A glutamate on one of the target's helices sets a negative charge beside a patch of leucine, isoleucine and proline. This site belongs to a bacterial protein containing an RNA polymerase alpha subunit C-terminal domain, and the binder is a nanobody of 118 residues.

Target sequence: MKQSPKRTLRSCEKDHQYYKSSDCPVCPVCESERKPLQGFLSLLSAPARRVLENKEITTLEKLAEYSEKELLALHGLGKSSIPKLLSALEKENLAFKKEYE

Starting nanobody: QVQLVESGGGLVQPGGSLRLSCAASGFTFEYARMNWYRQVPGQGLEWVTSISPLDDTKYADSVKGRFTVSRDNPKSTVSLQMNSLKPEDTGVYYCMARDLSKYYEEHWGQGTQVTVSS

Predicted starting complex, target first:
Amino acid sequence: MKQSPKRTLRSCEKDHQYYKSSDCPVCPVCESERKPLQGFLSLLSAPARRVLENKEITTLEKLAEYSEKELLALHGLGKSSIPKLLSALEKENLAFKKEYE
Amino acid sequence: QVQLVESGGGLVQPGGSLRLSCAASGFTFEYARMNWYRQVPGQGLEWVTSISPLDDTKYADSVKGRFTVSRDNPKSTVSLQMNSLKPEDTGVYYCMARDLSKYYEEHWGQGTQVTVSS
């Protein structure tokens, strides 16, 4: 029979206070402040969005610094995402970085 | 080599219908915004409609409710269903691809004639 861990008071990097019954380090206040996501990232599936967020590709200007090949090389970003990203870039008159020969 | 080939034009009476088709090759079709333009006799080139890679459509006011654009990405085709045709719709219809992945390169077909006359 497994015993449930006791709840403990925790603080995150932003000094939010919360209770957790596990060792999970996720602050529920910080998590809720990150959502809902807006802008072009909202067009993507959660896995694809996470890939771009982890590379700090969170603005269209930053996205335009990458070519299609570079983006598809990111693990977890599939071909189905490319038309969505292109449509978002078009609205701001931006494009992927030019691919060299 | 990029190619756009329009078809489906012809002579039709007022109130009639035509369906234009544009077959594309030589580029990544699903990365392009597809457009229809027309050249009306005695007037300049006129934008008619566009369809985005995500199937978002826009129409010129003069054709709303009568024309419907659609695309078939697996077949690399864009189609224009034209209903309730008027003599003012007479012209040469051009398919144009704007490749969003290549700094908005534009590629044009050679056009297909549509004539609406009694």

Every structure here, like every gain, loss or tie in binding, is a computed estimate and not a measurement. Numbering runs sequentially along each chain, without an antibody scheme. Each mutant carries one change to the nanobody and is compared with the parent sequence, meaning the best design up to that point.

## Ser52Asp

The binder's Ser52, in CDR2, has no lasting contact with the target. In which direction does Ser52Asp push predicted binding?

Upward, and Asp52 joins the parent sequence. The aspartate only grazes target Ser87. Its carboxylate could accept a hydrogen bond from that serine's hydroxyl, but so light a contact does not fully explain the gain.

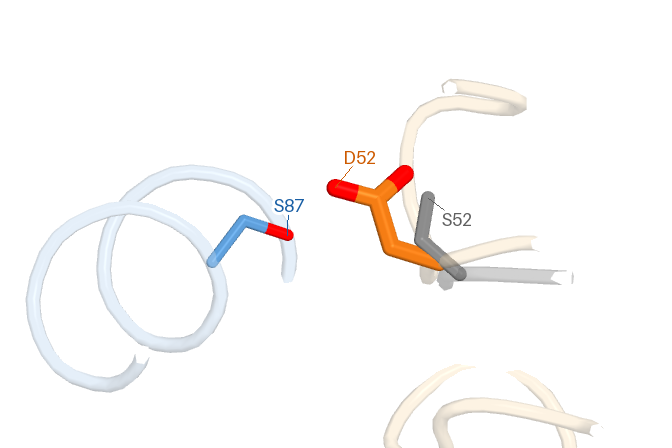
Ser52Asp beside target Ser87, with the old side chain in gray, the new one in orange and target residues in blue. Throughout, dashed lines are the polar contacts of just the one model drawn; the text follows the consensus of the predictions, so the two can differ.

## Arg33Ser

Arg33, in CDR1, rests against target Glu90 and forms a salt bridge with it. What does Arg33Ser do to the modelled interaction?

It loosens it greatly, and the parent stands. The mutant cannot be placed reliably on the target. Serine is short and uncharged, so it probably offers neither the reach nor the attraction that the glutamate calls for.

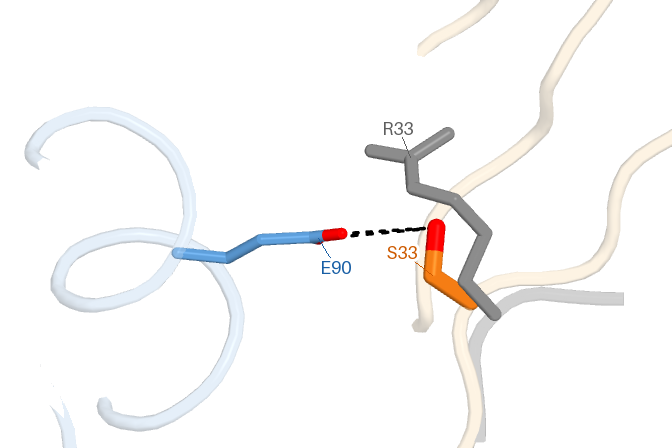
Arg33Ser with target Glu90.

## Arg33Gln

Glutamine is a longer polar replacement for the arginine that pairs with target Glu90. Is the Arg33Gln mutant predicted to be a stronger binder than the parent sequence?

No, far weaker, so Arg33 stays. Again no trustworthy binding position emerges. Glutamine can donate hydrogen bonds but has no charge, which suggests that polarity alone is not enough here.

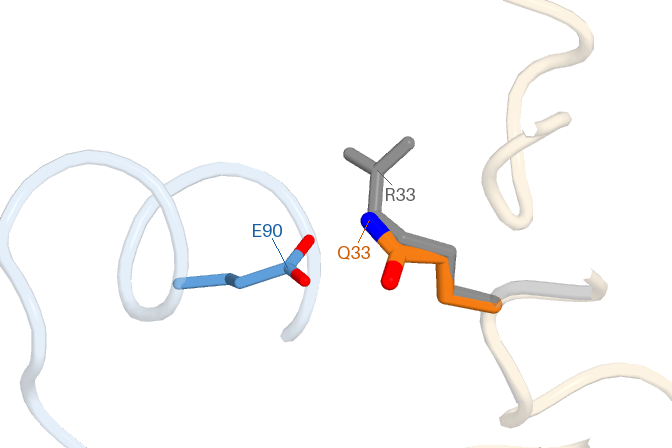
Arg33Gln, overlaid on the parent's pose, with target Glu90.

## Pro53Arg

Pro53, in CDR2, lies against the target's Pro83. If we introduce Pro53Arg, should we expect the binder to improve?

No, expect a steep decline; the change is dropped. The model finds no dependable fit. A long, charged side chain is probably hard to accommodate where a compact ring sits close to the target helix.

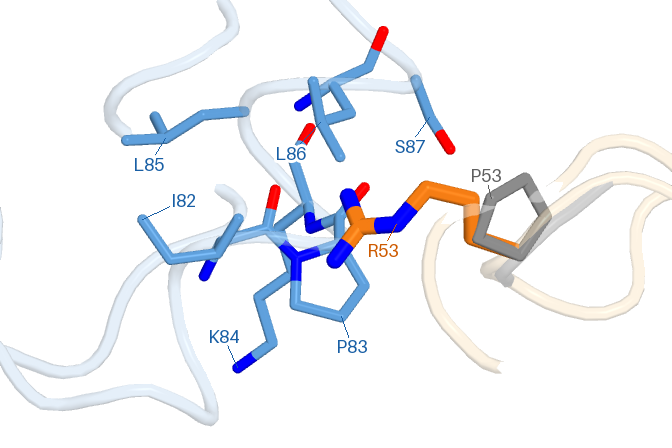
Pro53Arg, overlaid on the parent's pose, with target residues Ile82 through Ser87.

## Arg98Asn

Arg98, at the base of CDR3, makes no persistent contact with the target in the parent sequence. Will Arg98Asn let the binder engage more strongly in the model?

No, much less strongly, and Arg98 is retained. The mutant's placement is uncertain, and the parent's contacts do not account for the loss. The arginine may support the shape of CDR3, or supply useful positive charge near target Glu90.

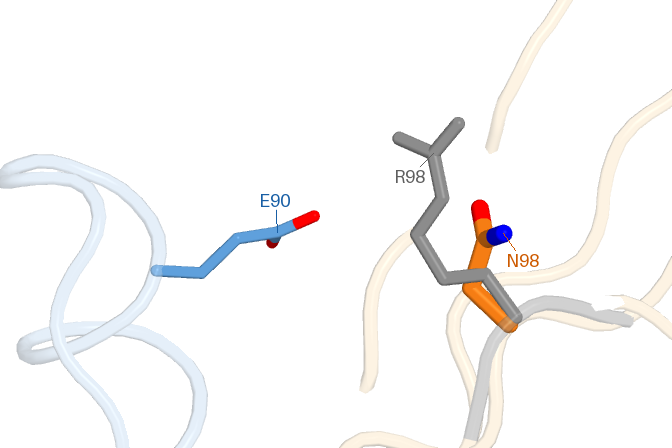
Arg98Asn, overlaid on the parent's pose, with target Glu90.

## Pro53Val

Valine is a small, branched alternative to the proline that touches target Pro83. Which way does Pro53Val move predicted binding?

Nowhere; it stays about level, and the parent keeps Pro53. Val53 meets both Pro83 and Ser87 of the target, while the binder's Ser101 loses touch with target Leu86. A compact nonpolar residue seems sufficient here, even without the proline ring.

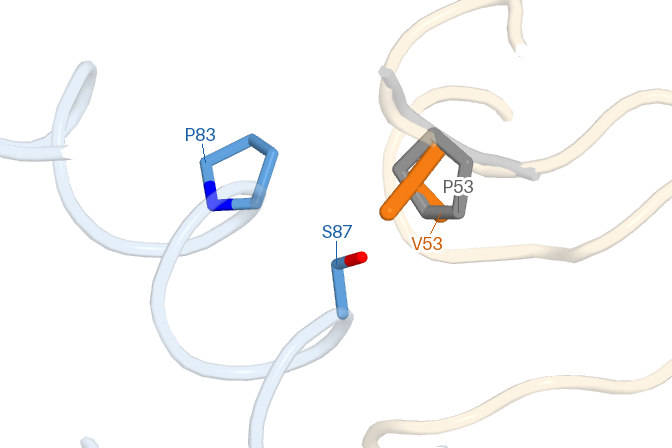
Pro53Val with target Pro83 and Ser87.

## Leu100Ile

Leu100, in CDR3, nestles against target Leu86 and Glu90. What does Leu100Ile do to the computed interaction?

It loosens it sharply, so Leu100 remains. No convincing complex is obtained. Isoleucine has the same size and greasy character as leucine but branches nearer the backbone, so the likely problem is shape.

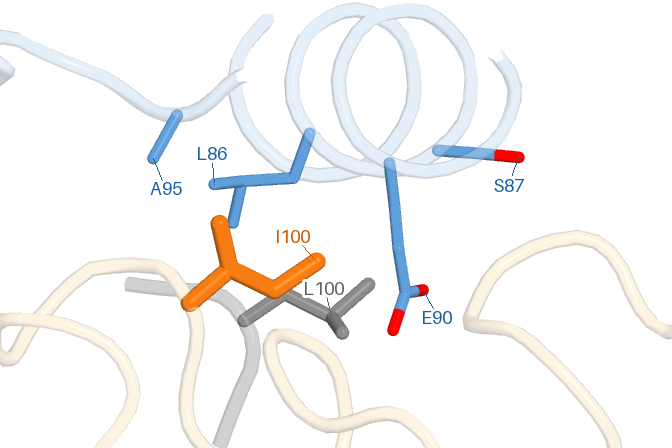
Leu100Ile with target Leu86, Ser87, Glu90 and Ala95.

## Tyr104Pro

Tyr104, in CDR3, leans on target Glu90 and hydrogen-bonds to the backbone of target Leu94. Is the Tyr104Pro mutant a stronger predicted binder than its parent?

No, about equivalent, and it is not adopted. Pro104 makes no lasting contact. The binder's Leu54 also leaves target Pro83, and its Tyr103 leaves target Lys98. The tie despite these losses suggests that this edge of the interface contributes little.

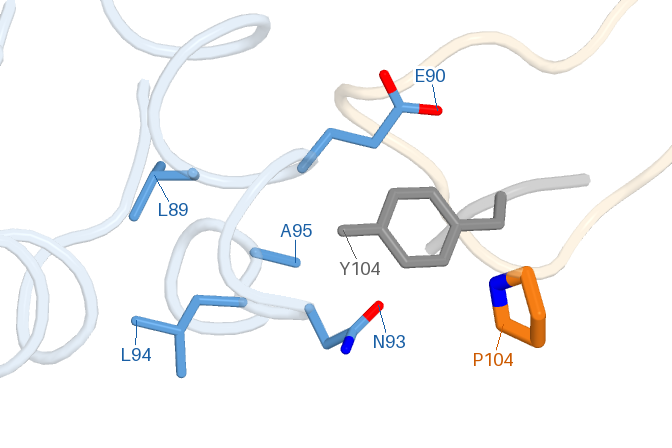
Tyr104Pro with target Leu89, Glu90, Asn93, Leu94 and Ala95.

## Ser101Asp

Ser101, in CDR3, sits against target Leu86. With Ser101Asp in place, should we expect an improvement?

No, expect a large decline, which leaves the parent as it is. The model cannot settle on a bound arrangement. Aspartate would bring extra bulk and a negative charge up to a hydrophobic side chain, and repulsion from target Glu68 may add to the cost.

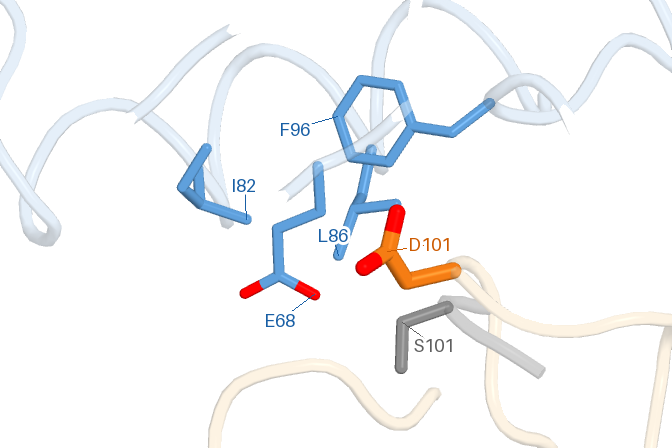
Ser101Asp, overlaid on the parent's pose, with target Glu68, Ile82, Leu86 and Phe96.

## Tyr104Asn

Asparagine offers a small amide in place of the tyrosine that touches target Glu90 and bonds to the Leu94 backbone. Will Tyr104Asn strengthen the modelled engagement?

No, the mutant engages about as strongly, and Tyr104 stays. Asn104 keeps the backbone hydrogen bond but gives up Glu90, which the binder's Arg98 now meets in a salt bridge. Meanwhile the binder's Tyr31 loses target Glu68, and Pro53 loses target Pro83. These shifts may offset one another, and the aromatic ring again appears dispensable.

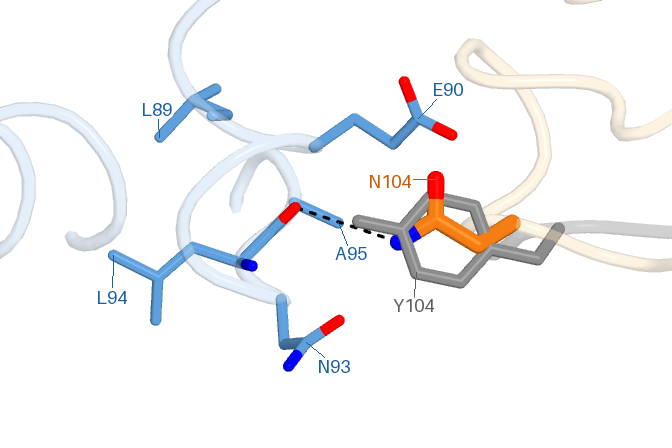
Tyr104Asn with target Leu89, Glu90, Asn93, Leu94 and Ala95.

## Leu54Ile

Leu54, in CDR2, covers target Pro83, Lys84 and Ser87. In which direction does Leu54Ile push computed binding?

Upward, and Ile54 is carried forward with Asp52. The isoleucine touches the same target residues, so no new partner explains the gain. Its earlier branch point may fit the helix surface more snugly or steady the loop.

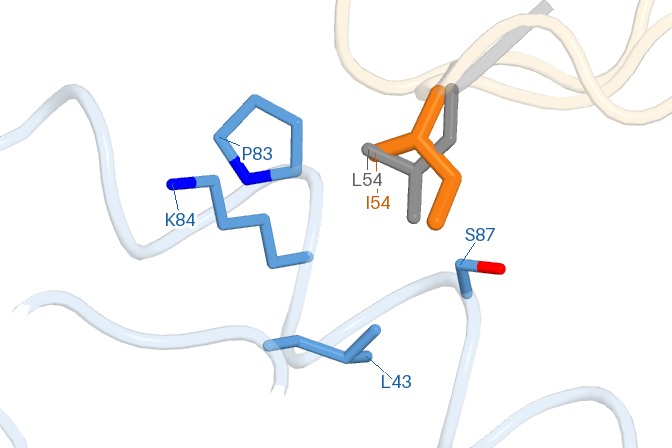
Leu54Ile with target Leu43, Pro83, Lys84 and Ser87.

## Leu100Phe

Phenylalanine would put an aromatic ring where Leu100 meets target Leu86 and Glu90. What does Leu100Phe do to the predicted interaction?

It loosens it severely, and the leucine is kept. The mutant has no well-defined position on the target. Taken with the isoleucine result, this points to a space that suits leucine's outline, where hydrophobicity alone does not suffice.

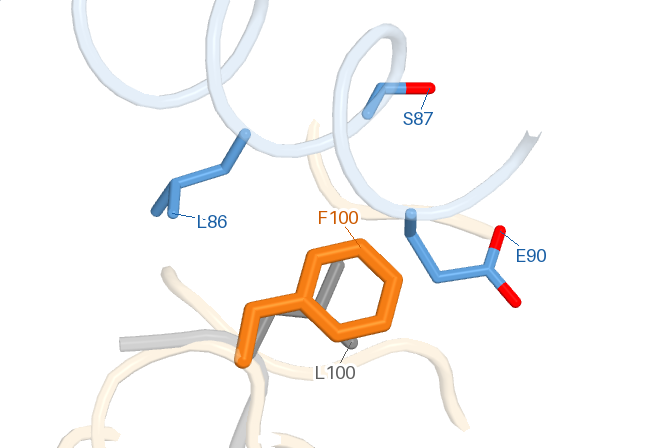
Leu100Phe with target Leu86, Ser87 and Glu90.

## Tyr31Ser

Tyr31, in CDR1, lies across target Glu68, Ile82, Pro83 and Leu86, and hydrogen-bonds to Glu68. Is the Tyr31Ser mutant stronger than the parent sequence in the model?

No, far weaker, so the change is discarded. Its docking is unreliable. Serine retains a hydroxyl, but without the ring it presumably neither covers the hydrophobic patch nor reaches the glutamate.

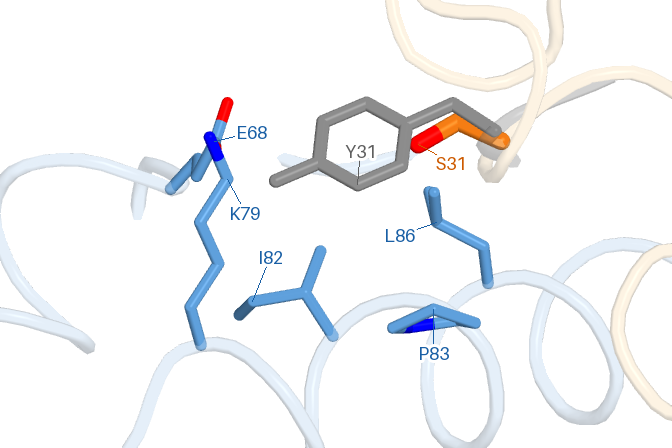
Tyr31Ser, overlaid on the parent's pose, with target Glu68, Lys79, Ile82, Pro83 and Leu86.

## Arg33Gln with Ile54

The parent sequence now includes Ile54, and Arg33 still forms its salt bridge with target Glu90. If we introduce Arg33Gln on this background, should we expect the binder to improve?

No, expect a large drop; Arg33 stays. This time the model shows Gln33 hydrogen-bonding to Glu90, and a new salt bridge between the binder's Asp56 and target Lys91. These evidently do not compensate, which supports the inference that position 33 needs its positive charge.

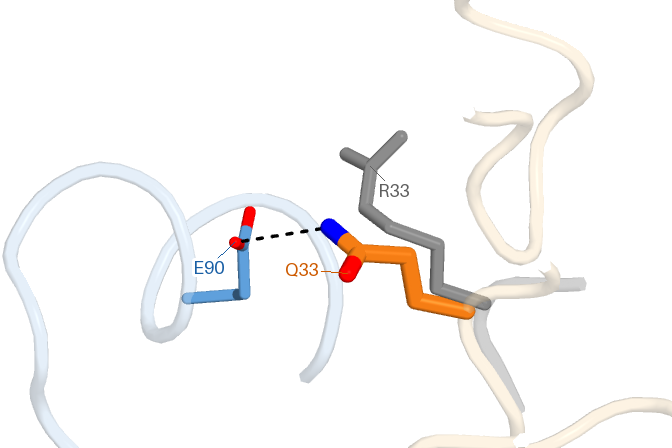
Arg33Gln with target Glu90.

## Ser101Gly

Glycine removes the side chain with which Ser101 touches target Leu86. Will Ser101Gly let the binder engage more strongly in the prediction?

Yes, more strongly, and Gly101 enters the parent sequence. The glycine only brushes Leu86, while the binder's Arg98 gains a salt bridge with target Glu90. Less bulk or more backbone freedom may let CDR3 settle better, a reading that also fits the poor result with aspartate.

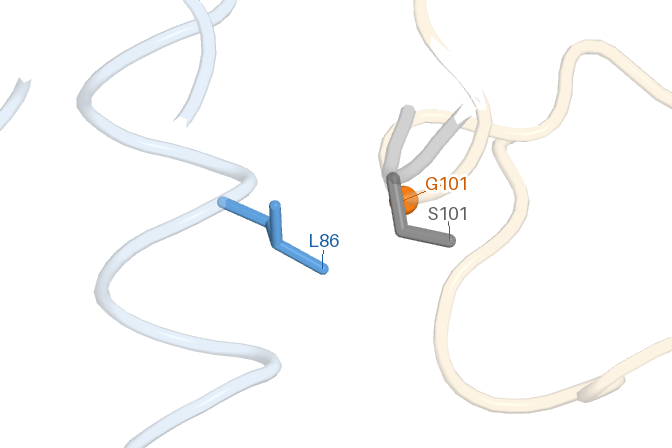
Ser101Gly with target Leu86.

## Asp55Gly

Asp55, in CDR2, has no stable contact with the target. Which way does Asp55Gly push modelled binding?

Nowhere to speak of, and the parent keeps Asp55. Gly55 makes no lasting contact either. The position appears to lie outside the interface, where losing a charge matters little.

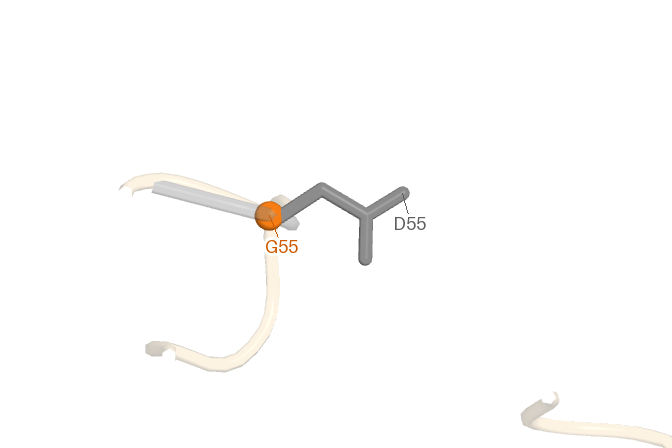
Asp55Gly, with no target residue near enough to be drawn.

## Tyr31Val

Valine is a small hydrophobic substitute for Tyr31, which bonds to target Glu68 and covers Ile82, Pro83 and Leu86. What does Tyr31Val do to the computed interaction?

It loosens it greatly, and the tyrosine remains. No credible bound position is found. Valine matches the greasy nature of the patch, but it is probably too short to span it and has no hydroxyl for Glu68.

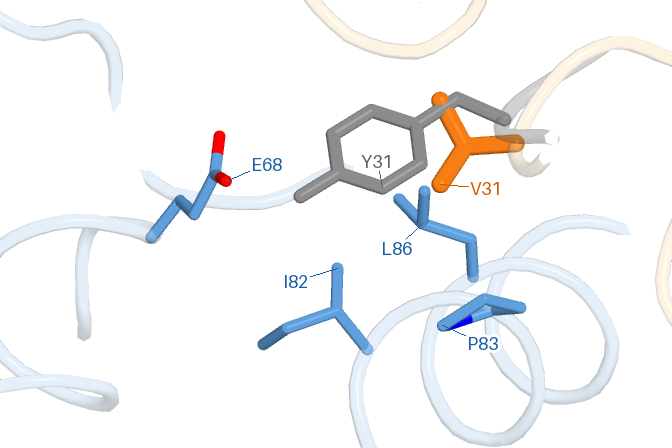
Tyr31Val, overlaid on the parent's pose, with target Glu68, Ile82, Pro83 and Leu86.

## Tyr31Leu

Leucine reaches further than valine toward Tyr31's partners, target Glu68, Ile82, Pro83 and Leu86. Is the Tyr31Leu mutant a stronger predicted binder than the parent sequence?

No, much weaker, and it is set aside. Its placement is also in doubt. Serine, valine and leucine all give up both the flat ring and the long reach of the hydroxyl, so these mutants cannot tell us which matters more.

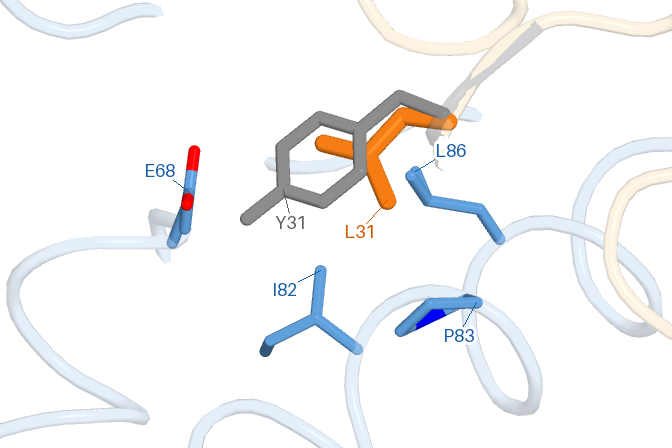
Tyr31Leu, overlaid on the parent's pose, with target Glu68, Ile82, Pro83 and Leu86.

## Pro53Trp

Tryptophan would place a broad aromatic side chain where Pro53 touches target Pro83. Should we expect Pro53Trp to improve the binder?

No, expect a steep decline, so Pro53 is retained. The model gives no reliable complex. Since valine is tolerated while arginine and tryptophan are not, size is the likely limit.

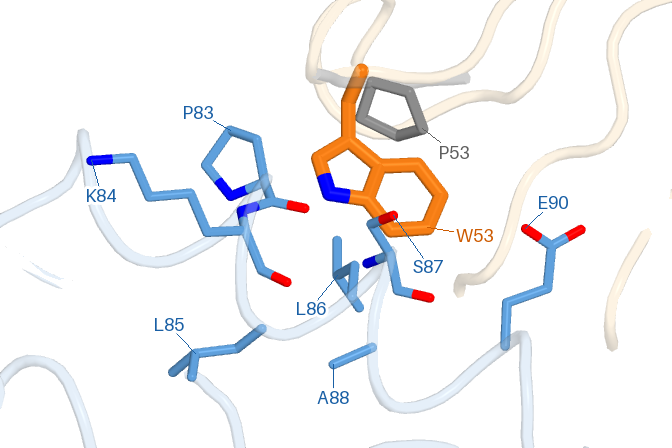
Pro53Trp, overlaid on the parent's pose, with target residues Pro83 through Ala88, and Glu90.

## What this target wants

The best design combines Ser52Asp, Leu54Ile and Ser101Gly. It is predicted to bind far better than the starting nanobody, with moderate confidence in the modelled interface.

Final nanobody: QVQLVESGGGLVQPGGSLRLSCAASGFTFEYARMNWYRQVPGQGLEWVTSIDPIDDTKYADSVKGRFTVSRDNPKSTVSLQMNSLKPEDTGVYYCMARDLGKYYEEHWGQGTQVTVSS

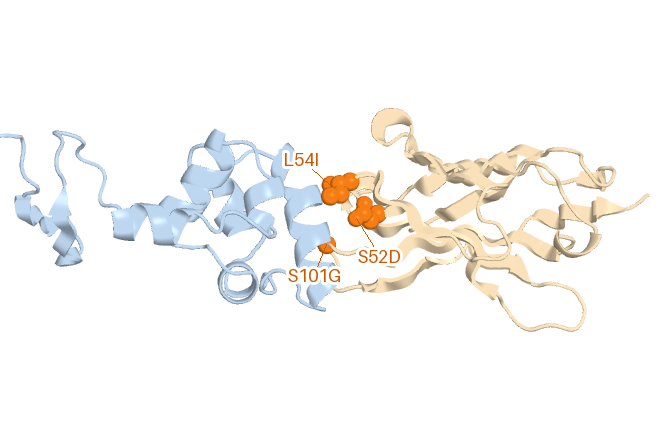
The whole final complex, with the target in pale blue, the binder in pale orange and the side chains that differ from the start as orange spheres.

The predictions favor positive charge at target Glu90, which forms salt bridges with the binder's Arg33 and Arg98 in the final model. They also favor well-fitted cover for the hydrophobic surface beside it. Tyr31 spans target Ile82, Pro83 and Leu86 while bonding to Glu68, and Leu100 fits against target Leu86 and Glu90.

In CDR2, the preferred residues are Asp52, which now hydrogen-bonds to target Ser87, a compact proline or valine at 53, and Ile54, which now reaches target Leu43 as well as Pro83, Lys84 and Ser87. In CDR3, glycine does best of the residues tried at 101. Tyr103 touches the target loop at Ala95, Lys97 and Lys98 but is untested, while binder positions 55 and 104 tolerate the changes tried.

On these predictions, avoid neutral replacements for Arg33 or Arg98, smaller nonaromatic residues at 31, bulky side chains at 53, an acid at 101, and even close hydrophobic substitutes for Leu100.